# A nanobody against a ketosteroid isomerase-like protein

The target is a ketosteroid isomerase-like protein from Actinomycetes.

Target sequence: MTSHPGDPDDEARRAIERRLDEILVAVQAVDMGRLTDFHLDSPKFSKFNDLPPWERQDFATAMRLEAEEFRSVSDIHGAFDDVKIDVFGPVAVVTAVFAFEAMAEGDRVASRTRVTAVMVDDGGDWKIAHEHLSDLPSPA

Starting nanobody, numbered sequentially along the chain: EVQLQASGGGLVQAGGSLRLSCAASRSLDSMYAVGWYRQAPGKQRELVASIYDETYTYYPDSVKGRFAISRDNAENTVYLQMNSLKPEDTAVYYCNTMLVFSIQFWGQGTQVTVSS

Structure prediction before any mutation:
């Protein structure tokens, strides 16, 4: 059952939605290998992170640092809120708020982070080619 | 819970130097990154230095070349060396630890006052 017969943008949007679910599962499991597989292994990959180092990261740097970042937390729960997926042929722009909850330093902690991801269709497999993370101030 | 204490502030003449210390109640190995921030009256808190490991540091243009951050994991302490101080550097200085997805733990601040 589809709402728009033959619309390739709807097919891409649904595939990206499934990928976001897969990313959540991998994050909560701290499955760094699977998370790495969701990123485009290419000189065209880049990341601006919400933590130091602040400079643009290439693929190898981003994947290494991501693994290091997760060492400080456990019992992770996540959700993508306010998701917007805009498809432009083999490229899509995804914006969302990532709600994150975990144990850190003996305390239950939570945060909200704005995520912008540029995804590309790599042979039928949507991969993150660029991501930008920035923190979101706590609601008043 | 992690407790951070910033110290070493005081009154100094323009052109002078101060070294701030940030002592952590837990091992710095369990913290991803540490930052120094400052807040002047009526202004927003701003980052002035951060350190990821013993070698990576970051500074905004306003303090680059004048401020130097370092960490001593054996003493669970991060330092901020401030040189060539200007009246514009007058603020309360805070340190924090930064963890994945911008989780932060803050400590009490220390007042730095730079007289002309």
């Amino acid at each position: 059952m589809t709402s728009h017969p033959g619309d390739p943008d709807d097919e891409a949007r649904r595939a990206i939605e499934r990928r976001l679910d897969e990313i959540l599962v991998a994050v909560q499991a701290v499955d760094m290998g699977r998370l790495t597989d969701f990123h485009l292994d290419s000189p065209k990959f880049s990341k601006f992170n919400d933590l130091p180092p602040w400079e643009r990261q290439d693929f190898a740097t981003a994947m290494r640092l991501e693994a290091e970042e997760f060492r400080s937390v456990s019992d992770i729960h996540g959700a993508f809120d306010d998701v917007k997926i805009d498809v432009f042929g083999p490229v899509a722009v995804v914006t969302a708020v990532f709600a994150f909850e975990a144990m850190a330093e003996g305390d239950r902690v939570a945060s909200r982070t704005r995520v912008t991801a540029v995804m590309v269709d790599d042979g039928g497999d949507w991969k993150i080619a660029h991501e930008h993370l920035s923190d979101l101030p706590s609601p008043a | 819970e992690v407790q951070l204490q910033a110290s070493g502030g005081g009154l100094v003449q323009a052109g002078g130097s101060l070294r701030l210390s940030c002592a952590a109640s837990r091992s710095l190995d369990s913290m991803y990154a540490v930052g120094w921030y400052r807040q002047a009256p009526g202004k927003q808190r701003e980052l002035v230095a951060s350190i990821y490991d013993e070698t990576y540091t970051y500074y905004p243009d306003s303090v680059k070349g004048r401020f130097a951050i370092s960490r001593d994991n054996a003493e669970n302490t991060v330092y901020l060396q401030m040189n060539s101080l200007k009246p514009e550097d007058t603020a309360v200085y805070y340190c924090n630890t930064m963890l994945v997805f911008s989780i932060q733990f803050w400590g009490q601040g220390t007042q730095v006052t730079v007289s002309s």

All structures here are models, and each change's effect on binding is computed, not measured.

## CDR3 and the flanking loops

The first variant is p.Tyr32Asn + p.Met98Leu + p.Phe101Leu. Binder Tyr32 touches the target's Leu51, Glu68 and Glu69 and hydrogen-bonds to its Pro52 backbone. Met98 rests on Pro52, and Phe101 on the target's Phe70, Phe98, Phe100 and Thr113. Predicted affinity falls sharply, with no reliable pose. Losing two aromatic rings is a plausible cause, but the changes cannot be separated.

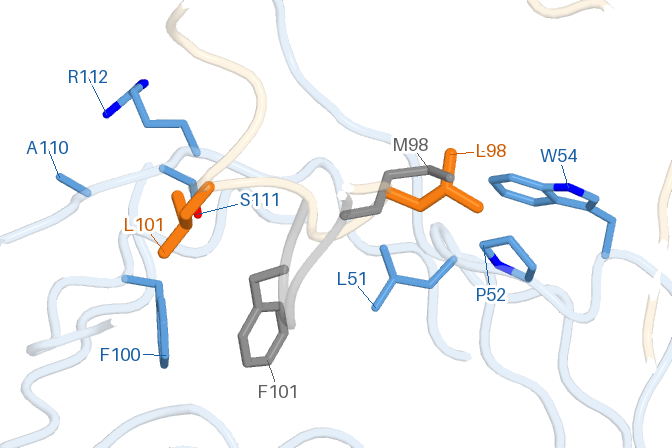
Changes p.Phe101Leu and p.Met98Leu on the earlier pose, near target Leu51, Pro52 and Phe100, with old side chains gray, new ones orange and target residues blue. In every panel, a dashed line is a polar contact in that particular model; the text goes by what most predictions agree on, which may be fewer bonds.

In p.Ser102Gly, the binder gives up a serine that touches target Asp135 and hydrogen-bonds to Asp50 through both side chain and backbone. This scores far below the template, the best design so far. The pose becomes uncertain, probably because glycine removes the hydroxyl and loosens CDR3.

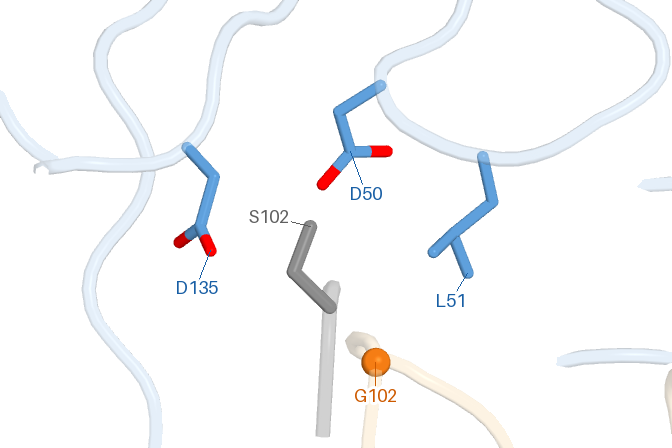
The p.Ser102Gly site with target Asp50, Leu51 and Asp135.

Next comes p.Met31His + p.Tyr58Phe, where Met31 grazes target Glu105 and Tyr58 lies against target Trp54. Predicted affinity holds level, and the template stays. Phe58 keeps the Trp54 contact, suggesting the hydroxyl is dispensable here. His31 packs against Glu105, but binder Val2 and Arg26 lose touch with it.

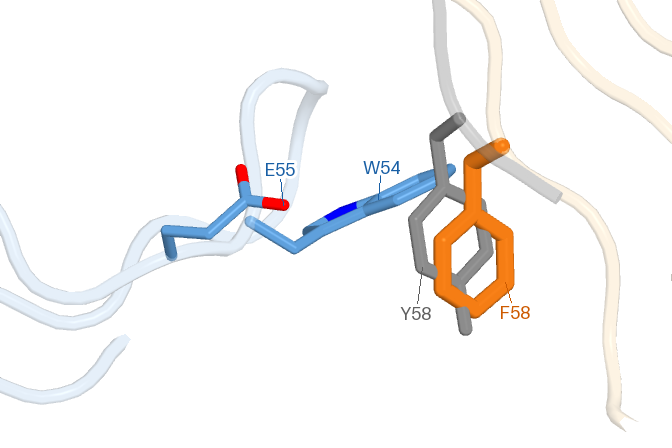
Change p.Tyr58Phe beside target Trp54 and Glu55.

The variant p.Tyr32Arg + p.Ile103Val replaces the ring beside target Glu68 and Glu69 and shortens an isoleucine resting on target Phe100 and Val109. It is computed to be strongly unfavorable and has no dependable pose. Arginine might seem suited to the glutamates, but any attraction apparently cannot offset the packing lost at one or both positions.

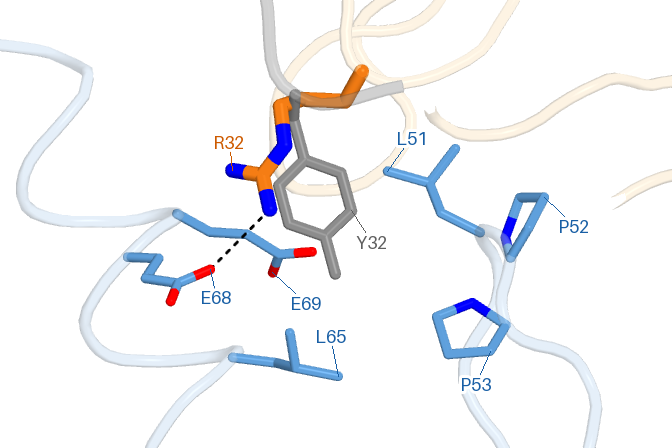
Change p.Tyr32Arg among target Leu51, Pro52, Glu68 and Glu69.

With p.Arg26His + p.Tyr58Asp, the residues replaced touch target Glu105 and Trp54, respectively. Predicted affinity is much lower, and no trustworthy pose emerges. Either change could be responsible: one weakens a positive charge near an acidic loop, and the other swaps a ring for a carboxylate near target Glu55.

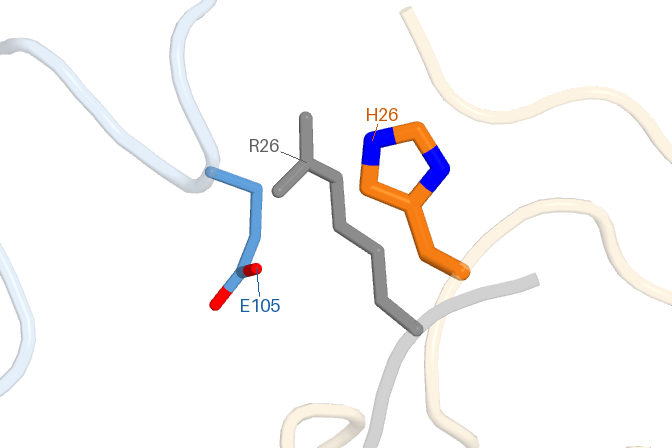
Change p.Arg26His next to target Glu105.

## The hydrophobic patch and the Glu105 loop

Binder Val100 sits against target Glu69, Phe70, Val73 and Phe100, and p.Val100Ile adds one carbon. The variant ties with the template and is not kept. Isoleucine touches the same residues, so the site seems to accept either branched side chain.

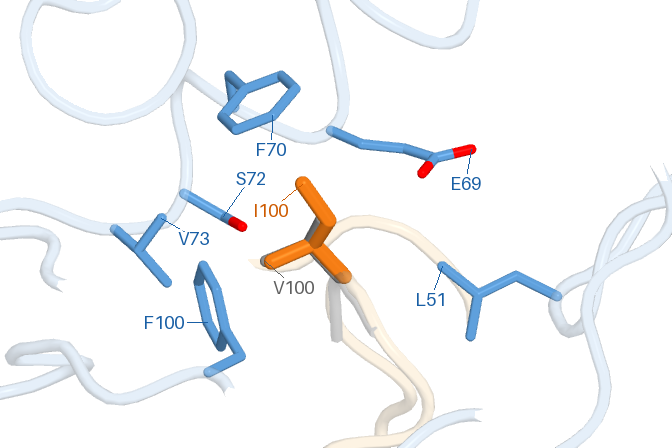
Change p.Val100Ile amid target Glu69, Phe70, Val73 and Phe100.

In p.Tyr32Phe + p.Leu99Val, Tyr32 sheds the hydroxyl near the target's Pro52 backbone, while the leucine replaced only brushes target Leu51, Ser72 and Ala104. Predicted affinity rises, making this the new template. Phe32 retains Glu68 and Glu69 but loses Leu51 and the hydrogen bond, and Val99 settles against Ala104. Binder Asp53 also approaches the like-charged Glu68. A closer fit at 99 may help, though the contacts offer little explanation.

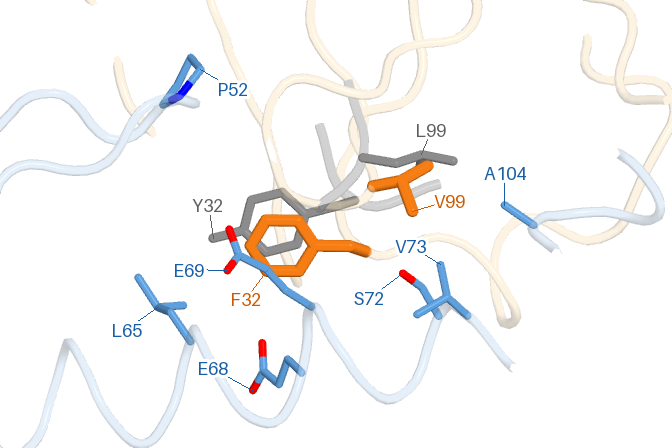
Changes p.Tyr32Phe and p.Leu99Val with target Glu68, Glu69 and Ala104.

The variant p.Ser30His + p.Met31Phe + p.Val100Ile revisits the valine by target Phe70 and alters two neighbors of target Glu105: Ser30 hydrogen-bonds to it, and Met31 skims it. It is superior by the score and is carried forward. Both new rings pack against Glu105, and binder Val99 gains packing and a backbone hydrogen bond with target Ser72. Since Ile100 alone was neutral earlier, CDR1 is the likelier source of the gain.

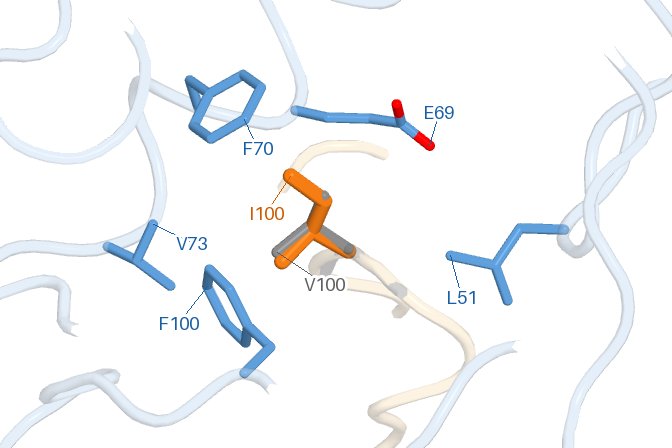
Change p.Val100Ile with target Leu51, Phe70, Val73 and Phe100.

Binder Phe101 now contacts target Phe70, Phe98, Phe100, Thr113 and Leu133, and p.Phe101Gly removes its side chain. Predicted affinity falls steeply. The backbone hydrogen bond to target Ser111 survives, but the ring's packing is gone, and binder Ile103 loses target Phe100. This isolated change points to the ring as a hydrophobic anchor.

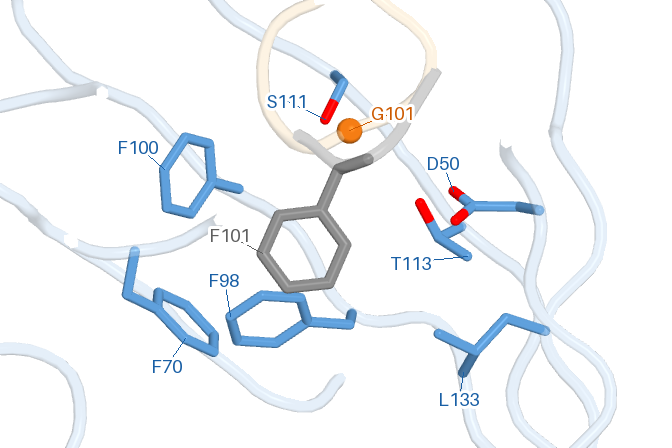
Change p.Phe101Gly facing target Phe70, Phe98, Phe100 and Leu133.

For p.Arg26Ile + p.Ile103Pro, the arginine forms a salt bridge with target Glu105, and the isoleucine lies along target Phe100, Val109 and Ser111. The pair scores far below the template, without a credible pose. The lost charge could matter, as could proline distorting CDR3 beside a target strand.

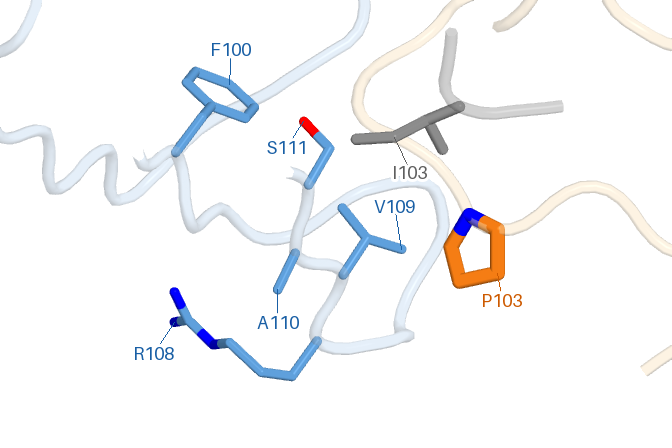
Change p.Ile103Pro on the earlier pose, near target Phe100, Val109 and Ser111.

The variant p.Phe31Ala + p.Ile100Val trims the ring on target Glu105 and the isoleucine by target Phe70 and Val73. Predicted affinity is essentially unchanged, so the template stands. Val100 keeps the same partners, Ala31 scarcely reaches the target, and Val99 loses its hydrogen bond to Ser72. That hints that His30 contributed to the earlier gain.

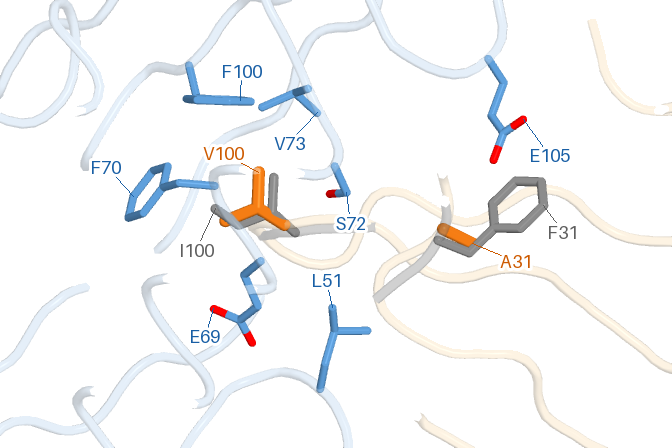
Changes p.Ile100Val and p.Phe31Ala with target Phe70, Val73 and Glu105.

In p.Tyr52Val + p.Ile100His + p.Phe101Asn, Tyr52 covers target Pro52 and Pro53 and hydrogen-bonds to the Pro52 backbone, while Ile100 and Phe101 occupy the target's phenylalanine cluster. The combination is computed to be highly unfavorable. Val52 loses the hydrogen bond, His100 loses Val73, and Asn101 loses Phe70, Thr113 and Leu133. Binder Ser102 also drops its backbone bond to Asp50. Polar groups probably suit this greasy patch poorly, though no change is isolated.

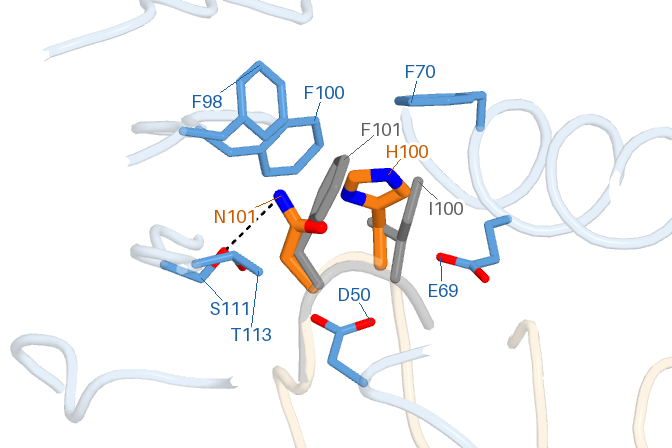
Changes p.Phe101Asn and p.Ile100His near target Phe70, Phe98 and Phe100.

## CDR1 and the rim of the site

With p.Phe31Met + p.Phe32Met, flexible chains replace one ring on target Glu105 and another on target Leu65, Glu68 and Glu69. The variant is far inferior by the score. Met31 makes no stable contact, and Met32 keeps only the glutamates. Because alanine was tolerated at 31, the ring at 32 is probably the costlier loss.

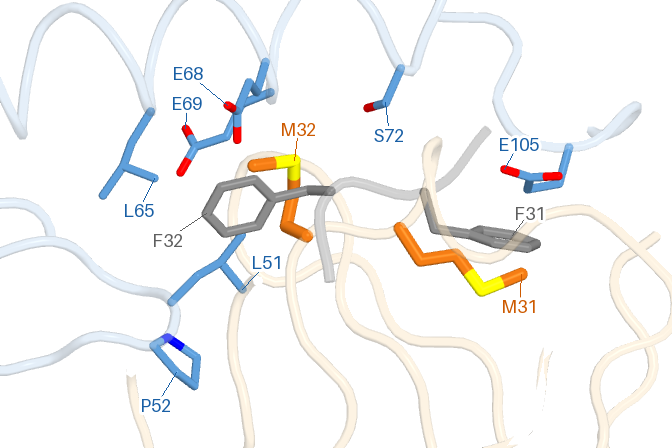
Changes p.Phe32Met and p.Phe31Met with target Leu65, Glu68, Glu69 and Glu105.

The variant p.His30Arg + p.Ile103Tyr replaces the histidine on target Glu105 and the isoleucine on target Phe100, Val109 and Ser111. Predicted affinity is lower. Arg30 hardly meets Glu105, despite its charge. Tyr103 keeps Val109, reaches Ala104 and hydrogen-bonds to Asp107, but leaves Phe100 and Ser111. The new bond apparently does not repay the lost packing.

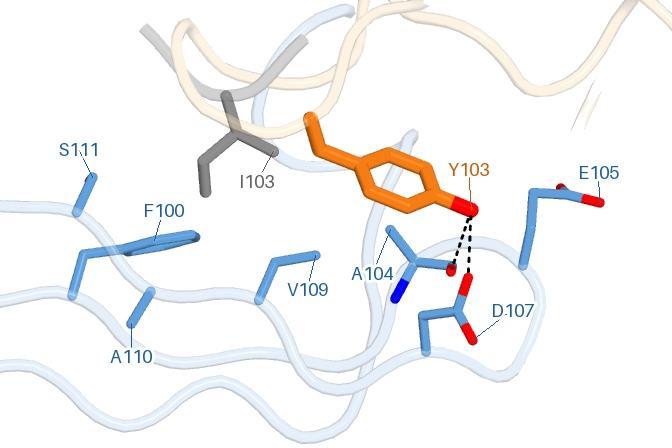
Change p.Ile103Tyr with target Phe100, Ala104, Asp107 and Val109.

Alone, p.Phe31Tyr adds a hydroxyl to the ring against target Glu105. It scores above the template and replaces it. Tyr31 still packs there, with no hydrogen bond of its own. Elsewhere, binder Arg26 gains a salt bridge to Asp107, Tyr58 hydrogen-bonds to Glu55, and Glu1 no longer crowds Asp107 with a like charge. The benefit may therefore be indirect.

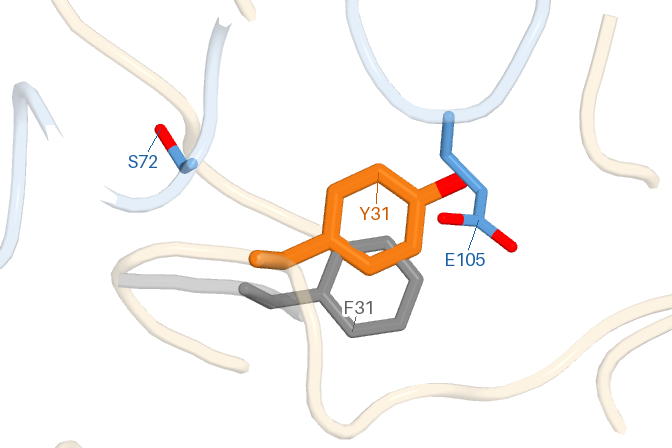
Change p.Phe31Tyr beside target Ser72 and Glu105.

In p.Phe32Tyr + p.Tyr56Asn, Phe32 contacts target Leu51, Leu65, Glu68 and Glu69, and Tyr56 also leans on Leu65. Predicted affinity stays about level, and the template is retained. Tyr32 regains the hydrogen bond to the target's Pro52 backbone, while Asn56 only grazes Arg64. Neither touches Leu65, so gains and losses may cancel.

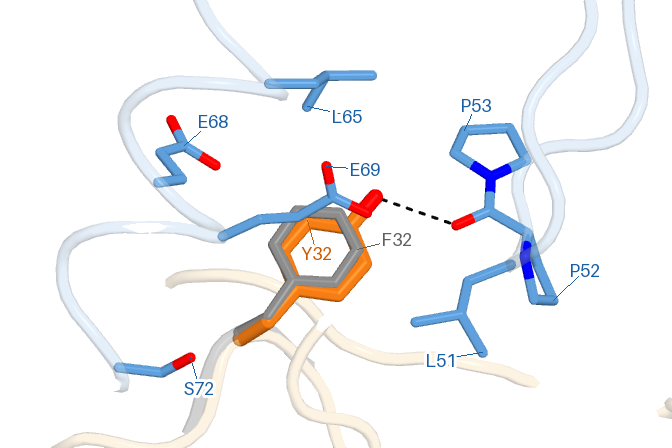
Change p.Phe32Tyr with target Leu51, Pro52, Leu65 and Glu68.

## The interface as a whole

The best design carries p.Ser30His + p.Met31Tyr + p.Tyr32Phe + p.Leu99Val + p.Val100Ile. Its modelled pose is confident, and its predicted affinity is far higher than the starting nanobody's.

Final sequence: EVQLQASGGGLVQAGGSLRLSCAASRSLDHYFAVGWYRQAPGKQRELVASIYDETYTYYPDSVKGRFAISRDNAENTVYLQMNSLKPEDTAVYYCNTMVIFSIQFWGQGTQVTVSS

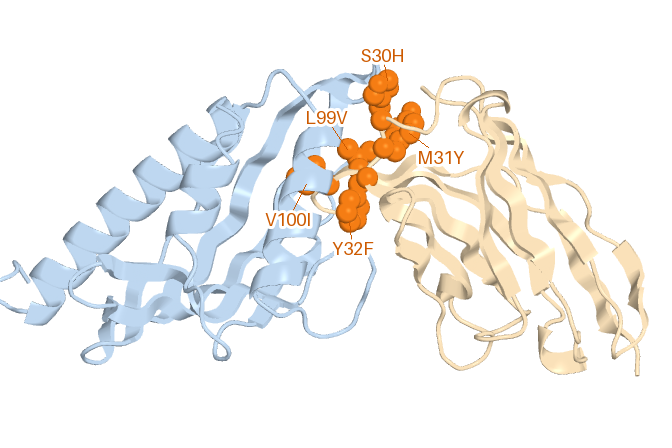
The final complex, with the target pale blue, the binder pale orange and side chains that differ from the start as orange spheres.

The predictions favor a hydrophobic CDR3 against the target's Phe70, Phe98 and Phe100: phenylalanine at binder position 101, valine or isoleucine at 100, and isoleucine at 103. Beside these, Ser102 supplies hydrogen bonds to target Asp50, and Val99 fits against Ala104.

In CDR1, they favor phenylalanine or tyrosine at 32, against target Glu68 and Glu69, with Arg26, His30 and Tyr31 facing the acidic loop of Glu105 and Asp107. In CDR2, Tyr52 and an aromatic residue at 58 cover the target's Pro52 to Glu55 stretch.

The clearest thing to avoid is glycine at 101 or 102. Polar residues in the hydrophobic patch, nonaromatic residues at 32, and replacements of Arg26 or Ile103 also accompany lower predicted affinity, although those were only tried alongside other changes.